Tuning a minibinder against a Colwellia STAS/SEC14 protein

The target is a STAS/SEC14 domain-containing protein from an unclassified Colwellia, possibly just one domain of it. Its site spans helices and adjoining loops, mixing hydrophobic residues, including methionines, with many acidic ones.

Target sequence: MKHQLSFATVNVLSDGIAEIIITEGIEVSMEMLDEFDAFLSQHLSDHFALLINKVHSYNYTFEAKMTMASHENLIAIAVIVYKEADKKIINDVMALRAIDDWNLKTFSALELGWQQGYDWLQTELDLLVI

The starting binder has 65 residues and three helices: PPSAEEVASMTFEELAEMIERMIERLEREYAEDNSEGGKEQFERKKRRLRRYFAFRLRRQRKKAQ

Predicted structure:
């Protein structure tokens, strides 16, 4: 089911997986992250995973980069990348959050990256249940 | 703003000091905004910063075990 936030479209793909597509040109702020976090708490299961679809170009404030994805019950993050610049942004964020030990993988959209990412997220959630 | 390397290498005390300085800056930014919306936004940002600090503390404790 597609849901519209102020800065992004969110698709609930299963009980534990949400896809977020941030609007072109957005600078993600702490307020926007609060909106997304409230959505996640209302619509997803206790343990969950995120599919970050970087089809559009966007940025983060420093405070947003610092505070995003700070849920103990966030099990895995799949990032679908479309261009080289996306990789650099992701690497910069991962360096900032290195101590936080995110379970994060990137997948190239050039071939079956979206499906590979989704399948990996499902596997990570299934391992937790077992 | 500090570099990713600087943040990643911070001790708990250094991180706590950074978070507190960020909250103090927010308090000054919102000092002139007495509206209900302004007060609510300040409190939300403060809560988010403190939640991040707690999250990182738990992650570092897990790694130390």
């Amino acid at each position: 089911m597609k849901h519209q936030l102020s800065f992004a479209t969110v698709n609930v793909l299963s009980d534990g997986i949400a896809e977020i597509i941030i609007t072109e040109g957005i600078e993600v702020s702490m307020e926007m992250l609060d909106e997304f976090d409230a959505f996640l708490s209302q619509h997803l299961s206790d343990h969950f995973a995120l599919l970050i679809n970087k089809v559009h170009s966007y940025n983060y404030t420093f405070e947003a980069k610092m505070t995003m994805a700070s849920h103990e019950n966030l099990i895995a993050i799949a990032v679908i990348v479309y261009k080289e610049a996306d990789k650099k942004i992701i690497n910069d964020v991962m360096a900032l959050r290195a101590i936080d030990d995110w379970n994060l993988k990137t997948f190239s959209a050039l071939e079956l990256g979206w499906q590979q990412g989704y399948d990996w997220l499902q596997t990570e959630l299934d391992l937790l249940v077992i | 703003p500090p570099s990713a390397e600087e943040v990643a290498s911070m001790t708990f005390e250094e991180l706590a000091e950074m978070i507190e300085r960020m909250i103090e800056r927010l308090e000054r930014e919102y000092a002139e905004d007495n509206s209900e919306g302004g007060k609510e936004q300040f409190e939300r940002k403060k809560r988010r910063l403190r939640r991040y600090f707690a999250f990182r503390l738990r992650r570092q404790r897990k790694k130390a075990q």

All structures and binding outcomes here are computed, not measured. Each round mutates the parent, the best binder so far. Mutations always belong to the binder and arrive together, so individual effects are inferences.

Round 1. True or false: I19Q+Q41N+K62F is predicted to boost affinity?

Result: False; predicted affinity falls sharply, and no reliable complex emerges. In the parent, binder I19 and Q41 only graze the target, while K62, on helix 3, forms a salt bridge with target E72. Phenylalanine cannot pair with that charge, though the cause of the collapse is uncertain.

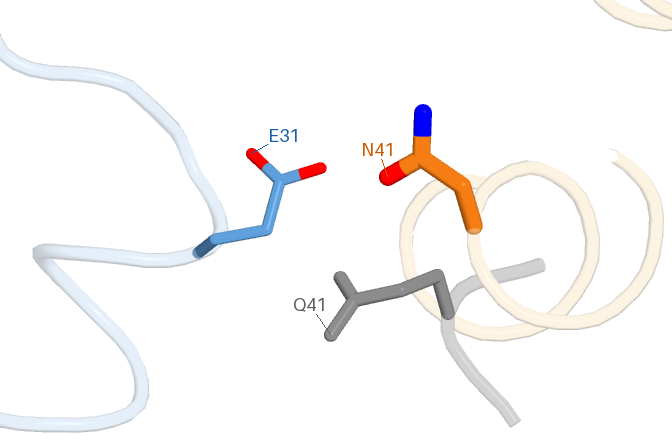
Q41N near target E31, with the old side chain gray, the new one orange and target residues blue. Here and below, any dashes link polar atoms that lie close in one sampled model; a bond that most other predictions lack is treated as absent in the text.

Round 2. Might you tell me whether P1N+F55Y+K63R makes a weaker binder in the model?

Result: Not weaker; predicted to be stronger, in fact. Binder N1 rests against target F62, as the proline did. On helix 3, Y55 keeps target S70, H71 and D100 but leaves E72, and position 63 shifts from target D101 to I99. Tyrosine's hydroxyl may suit these polar surroundings, but the contacts do not clearly explain the gain. This becomes the parent.

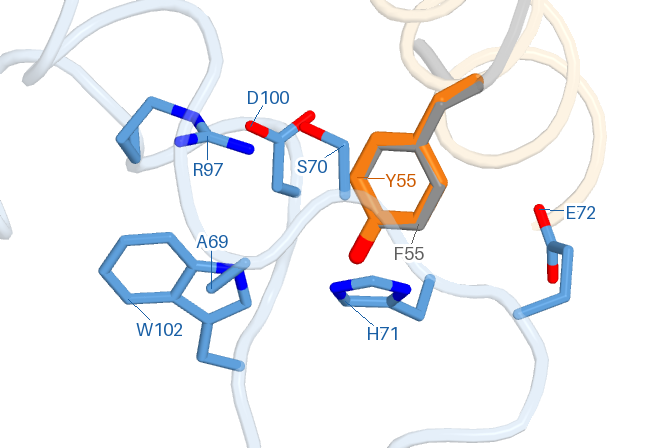
F55Y beside target S70, H71, E72 and D100.

Round 3. Does A4S+A8G+R59K outperform the parent in predicted binding?

Result: No, they are predicted to perform about alike. On helix 1, S4 keeps target A95 and L96 and adds hydrogen bonding to D92, while G8 stays peripheral. Binder K59 touches target I99 and D100 but lacks arginine's hydrogen bonds to the D100 and D101 backbone. Gains and losses may cancel, and the parent stays.

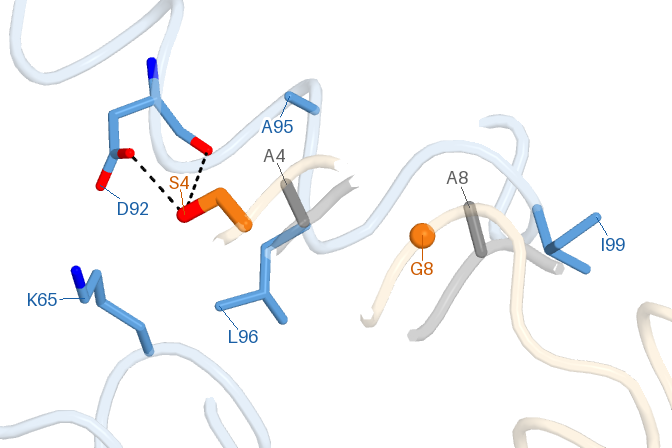
A4S+A8G near target D92, A95, L96 and I99.

Round 4. True or false: A4I+R48M+R58V should raise computed affinity?

Result: False; computed affinity drops steeply. Binder R48, on helix 3, forms salt bridges with target D34 and D37 and hydrogen bonds with T67 and the L33 backbone. Methionine fills similar space without those bonds. V58 likewise loses the bridge to target E72, while I4 keeps its neighbors and adds D92. Lost charge pairing is the likely cost, and the parent stands.

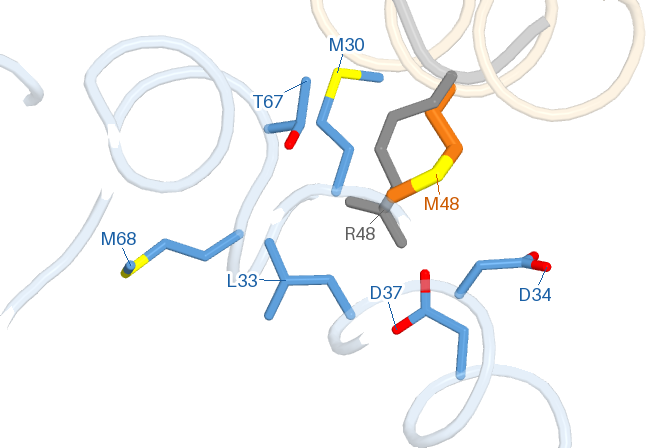
R48M among target M30, L33, D34, D37 and T67.

Round 5. I wonder, does R48L+L49H+Y55W weaken predicted binding?

Result: Yes, a much weaker binder is predicted, so the parent remains. Binder L48 touches target M30 and D34 but again gives up arginine's polar network. H49 still meets target M30, and W55 hydrogen bonds to the target's S70 backbone while leaving H71. A hydrophobic residue at 48 seems a poor match for the nearby acids.

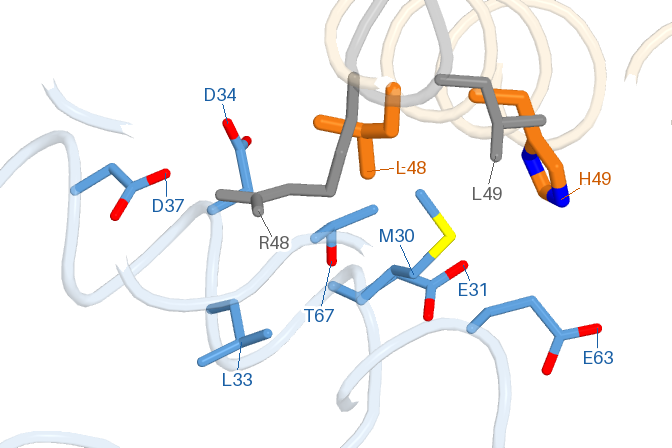
R48L+L49H near target M30, D34, D37 and T67.

Round 6. Is P2A+V7L+R59G expected to outperform the parent?

Result: No, it is expected to underperform badly and is dropped. Near the binder's N-terminus, A2 only brushes target F62, where proline sat firmly, while L7 keeps target L96. G59 has no side chain to reach the target's D100 and D101 backbone, and glycine may also loosen helix 3.

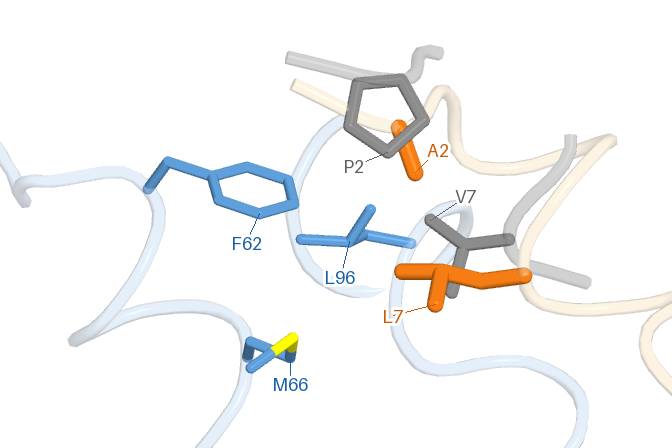
V7L+P2A near target F62, M66 and L96.

Round 7. True or false: M22L+Y55F+R56K would improve modelled affinity?

Result: False; modelled affinity plunges, with no trustworthy placement, and the parent holds. In the parent, binder M22 on helix 2 lies against target F62 and E63, and R56 against I99. F55 already worked in the starting complex, which shifts suspicion toward the other mutations or the combination.

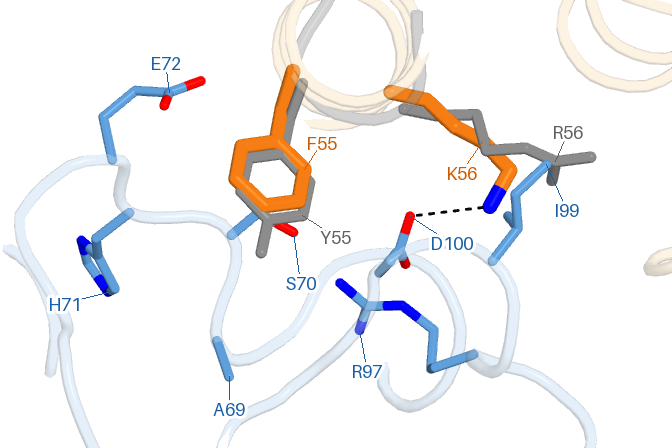
Y55F+R56K near target S70, H71, I99 and D100.

Round 8. Could you tell me if A8E+Y52F+R59Y leaves a weaker predicted binder?

Result: Yes, far weaker by prediction, with no dependable bound structure. Binder Y52, which lies against target M66 and T67, loses its hydroxyl, and a ring replaces R59, the donor to the target's D100 and D101 backbone. E8 adds an acid close to target A95 and I99. Any of these could contribute, and none is kept.

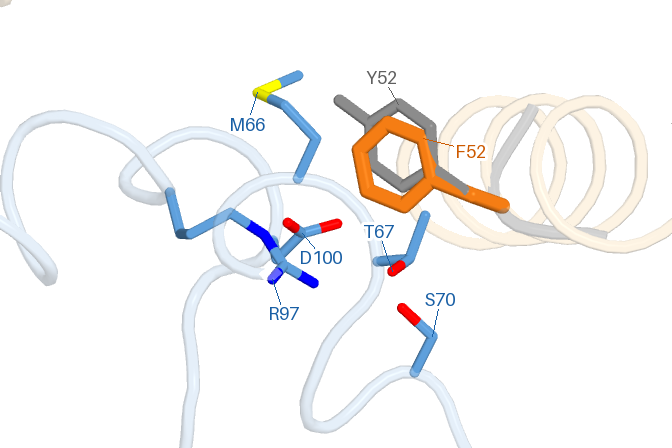
Y52F among target M66, T67, R97 and D100.

Round 9. Does M18L+M22L+L26Y beat the parent at modelled binding?

Result: Yes, it is predicted to outperform and becomes the parent. All three sit on helix 2. Binder L26 had no lasting target contact, but Y26 reaches target M30 and E63 and hydrogen bonds to E63, plausibly serving a hydrophobic and an acidic neighbor at once. L18 trades target M66 for F62, and L22 keeps only E63. Binder Y52 also gains a hydrogen bond to target D100. M22L, seen in round 7, is evidently tolerable in this company.

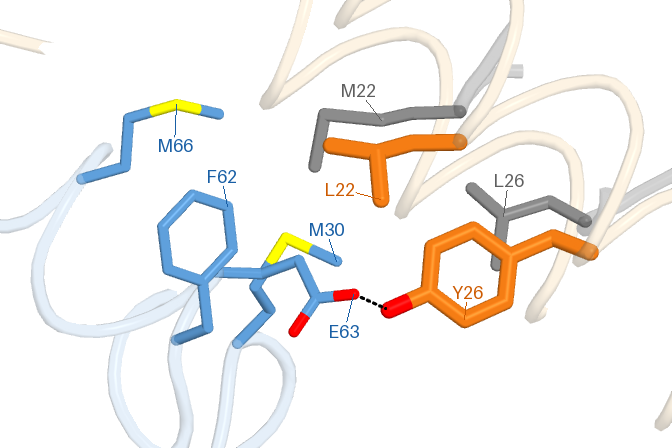
M22L+L26Y facing target M30, F62, E63 and M66.

Round 10. True or false: L18M+R59K+R63F would lift predicted affinity?

Result: False; predicted affinity falls a long way, and the parent stays. Binder M18 regains target M66. K59 bonds to the target's D100 backbone but not D101, and F63 touches target I99 without arginine's backbone hydrogen bond. Binder Y52 also loses target D100 and R97. Since R59K appeared in the level round 3, it may not explain this drop alone.

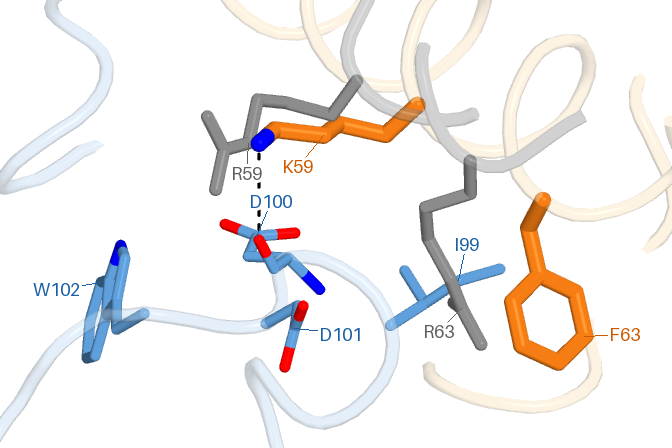
R59K+R63F beside target I99, D100 and D101.

Round 11. I was wondering whether Y26W+Y30F+R59Q is computed to bind more weakly?

Result: Yes, much more weakly in the model, so it is set aside. Binder W26 still covers target M30 and E63 but loses the hydrogen bond to E63. Q59 misses the target's D101 backbone, and binder Y52 loses its bond to target D100. Binder position 30 has no lasting target contact either way. Bulk apparently does not replace well-placed hydrogen bonds.

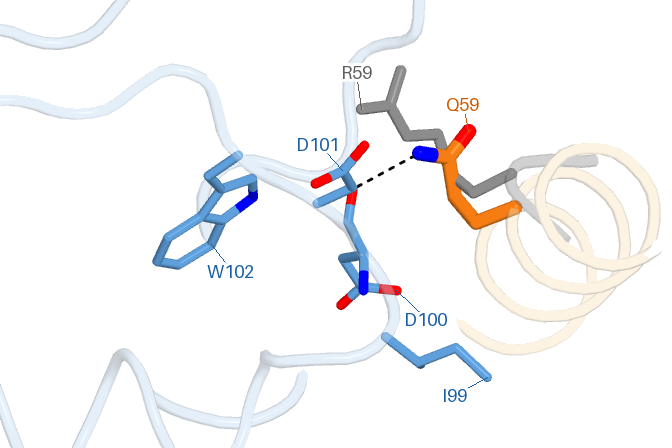
R59Q beside target I99, D100, D101 and W102.

Round 12. Does N1F+Y55G+R56Y surpass the parent in computed binding?

Result: No, it falls far short in the prediction and finds no credible binding position. Glycine removes the ring that lay across target S70, H71, E72 and D100, and tyrosine takes away a positive charge beside target I99. Either may matter, while the effect of F1, near target F62, is unknown. The parent is retained.

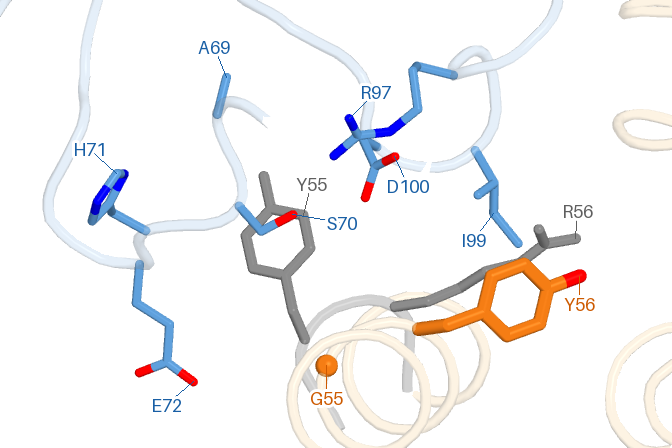
Y55G+R56Y near target S70, H71, E72, I99 and D100.

Round 13. True or false: R25A+Y52M+R63Q is expected to increase affinity?

Result: False; expected affinity goes down, and the parent continues. A25 gives up helix 2's salt bridge to target E63. M52 keeps target M66 and T67 but loses R97 and the hydrogen bond to D100, and Q63 merely skims target I99. A new bridge from binder R56 to target D100 may soften these losses.

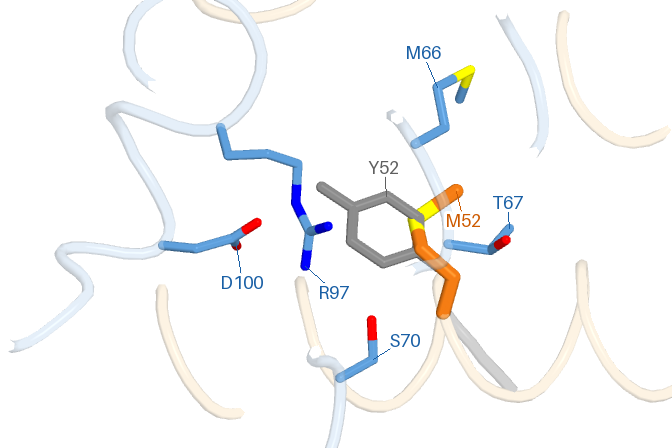
Y52M among target M66, T67, R97 and D100.

Round 14. Would you say N1D+L49E+R51K makes a weaker binder in the prediction?

Result: Yes, a far weaker one is predicted, leaving the parent in place. D1 keeps target F62, but E49 loses leucine's hydrophobic hold on target M30 and brings an acid near target E63. K51, though still positive, loses the bridges to target D34 and D37, suggesting that arginine's reach and shape matter. Binder Y26 also loses target M30 and its bond to E63.

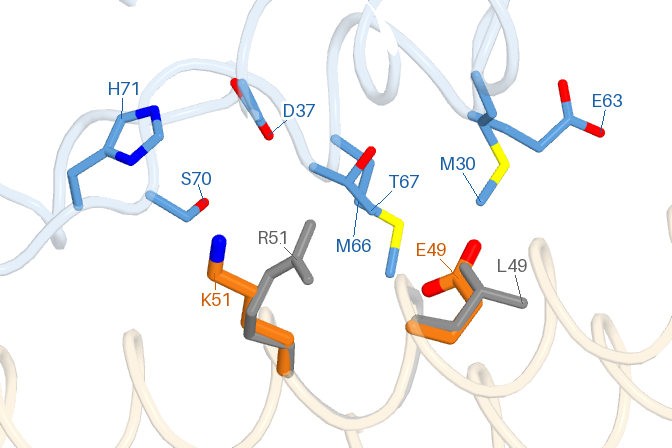
L49E+R51K near target M30, D37 and E63.

Round 15. Is L49M+Y55E+R56Q predicted to outperform the parent?

Result: No, it is predicted to underperform severely, without a convincing complex, and is discarded. M49 stays hydrophobic near target M30, but E55 puts a negative charge where tyrosine met target E72 and D100, inviting repulsion. As with K56 and Y56, the complex is lost with Q56, though position 55 changes each time too.

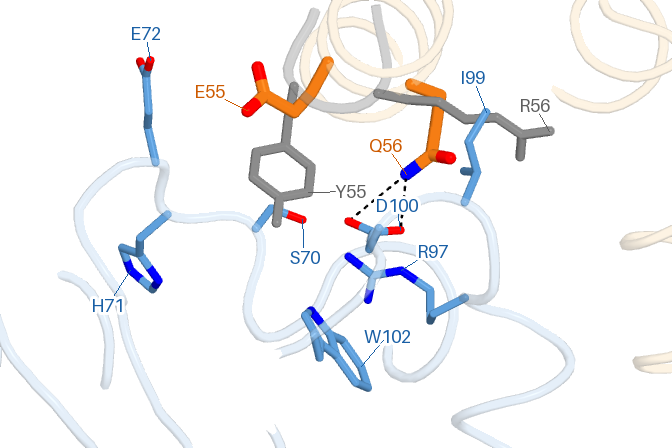
Y55E+R56Q near target H71, E72, I99 and D100.

Round 16. True or false: A4L+R51A+Y52F would strengthen modelled binding?

Result: False; modelled binding weakens greatly, and the parent is unchanged. A51 abandons the bridges to target D34 and D37. F52 keeps target M66 and T67 but loses R97 and, lacking a hydroxyl, the bond to D100. L4 trades target A95 for K65, and its bulk may displace helix 2, which loses its contacts from L18 to target F62 and L22 to target E63.

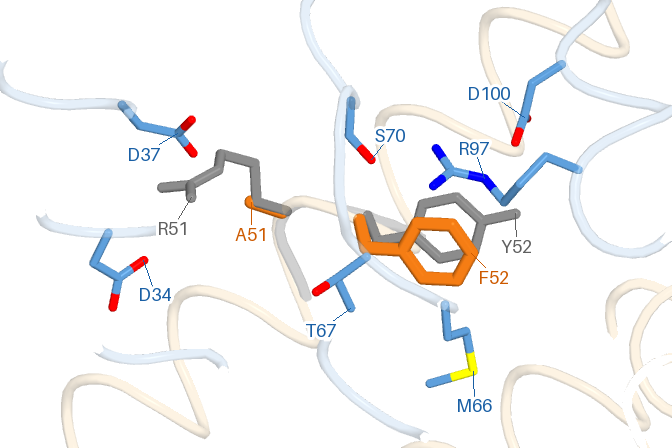
Y52F+R51A near target D34, D37, M66, T67 and D100.

The best design comes from round 9 and carries P1N+M18L+M22L+L26Y+F55Y+K63R. It is predicted to bind far better than the start, with a confidently modelled interface.

Final sequence: NPSAEEVASMTFEELAELIERLIERYEREYAEDNSEGGKEQFERKKRRLRRYFAYRLRRQRKRAQ

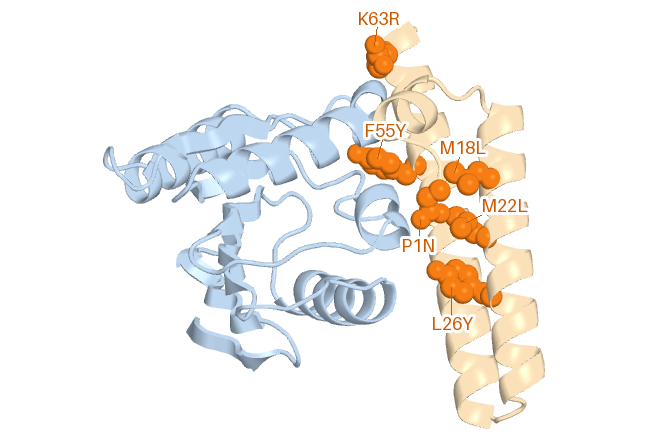
The final complex, with the target pale blue, the binder pale orange and side chains that differ from the start as orange spheres.

What does this target want? The predictions favor a positively charged helix 3, with binder R48 and R51 facing target D34 and D37, K45 facing E31, and R58 facing E72. They favor arginine at 56, 59 and 63 along target I99 to D101, although lysine at 59 is tolerated in one combination. Tyrosines suit binder position 26 against target M30 and E63, 52 against M66, T67 and D100, and 55 against the S70 to E72 loop. Binder R25 pairs with target E63, hydrophobic P2, V7, L18 and L49 cover target F62, L96 and M30, and a small residue suits position 4.

With the caveat that no mutation is tested alone, the predictions argue against hydrophobic replacements for the bridging arginines, acids at 49 or 55, glycine at 55 or 59, and giving up the tyrosine hydroxyls at 26 and 52.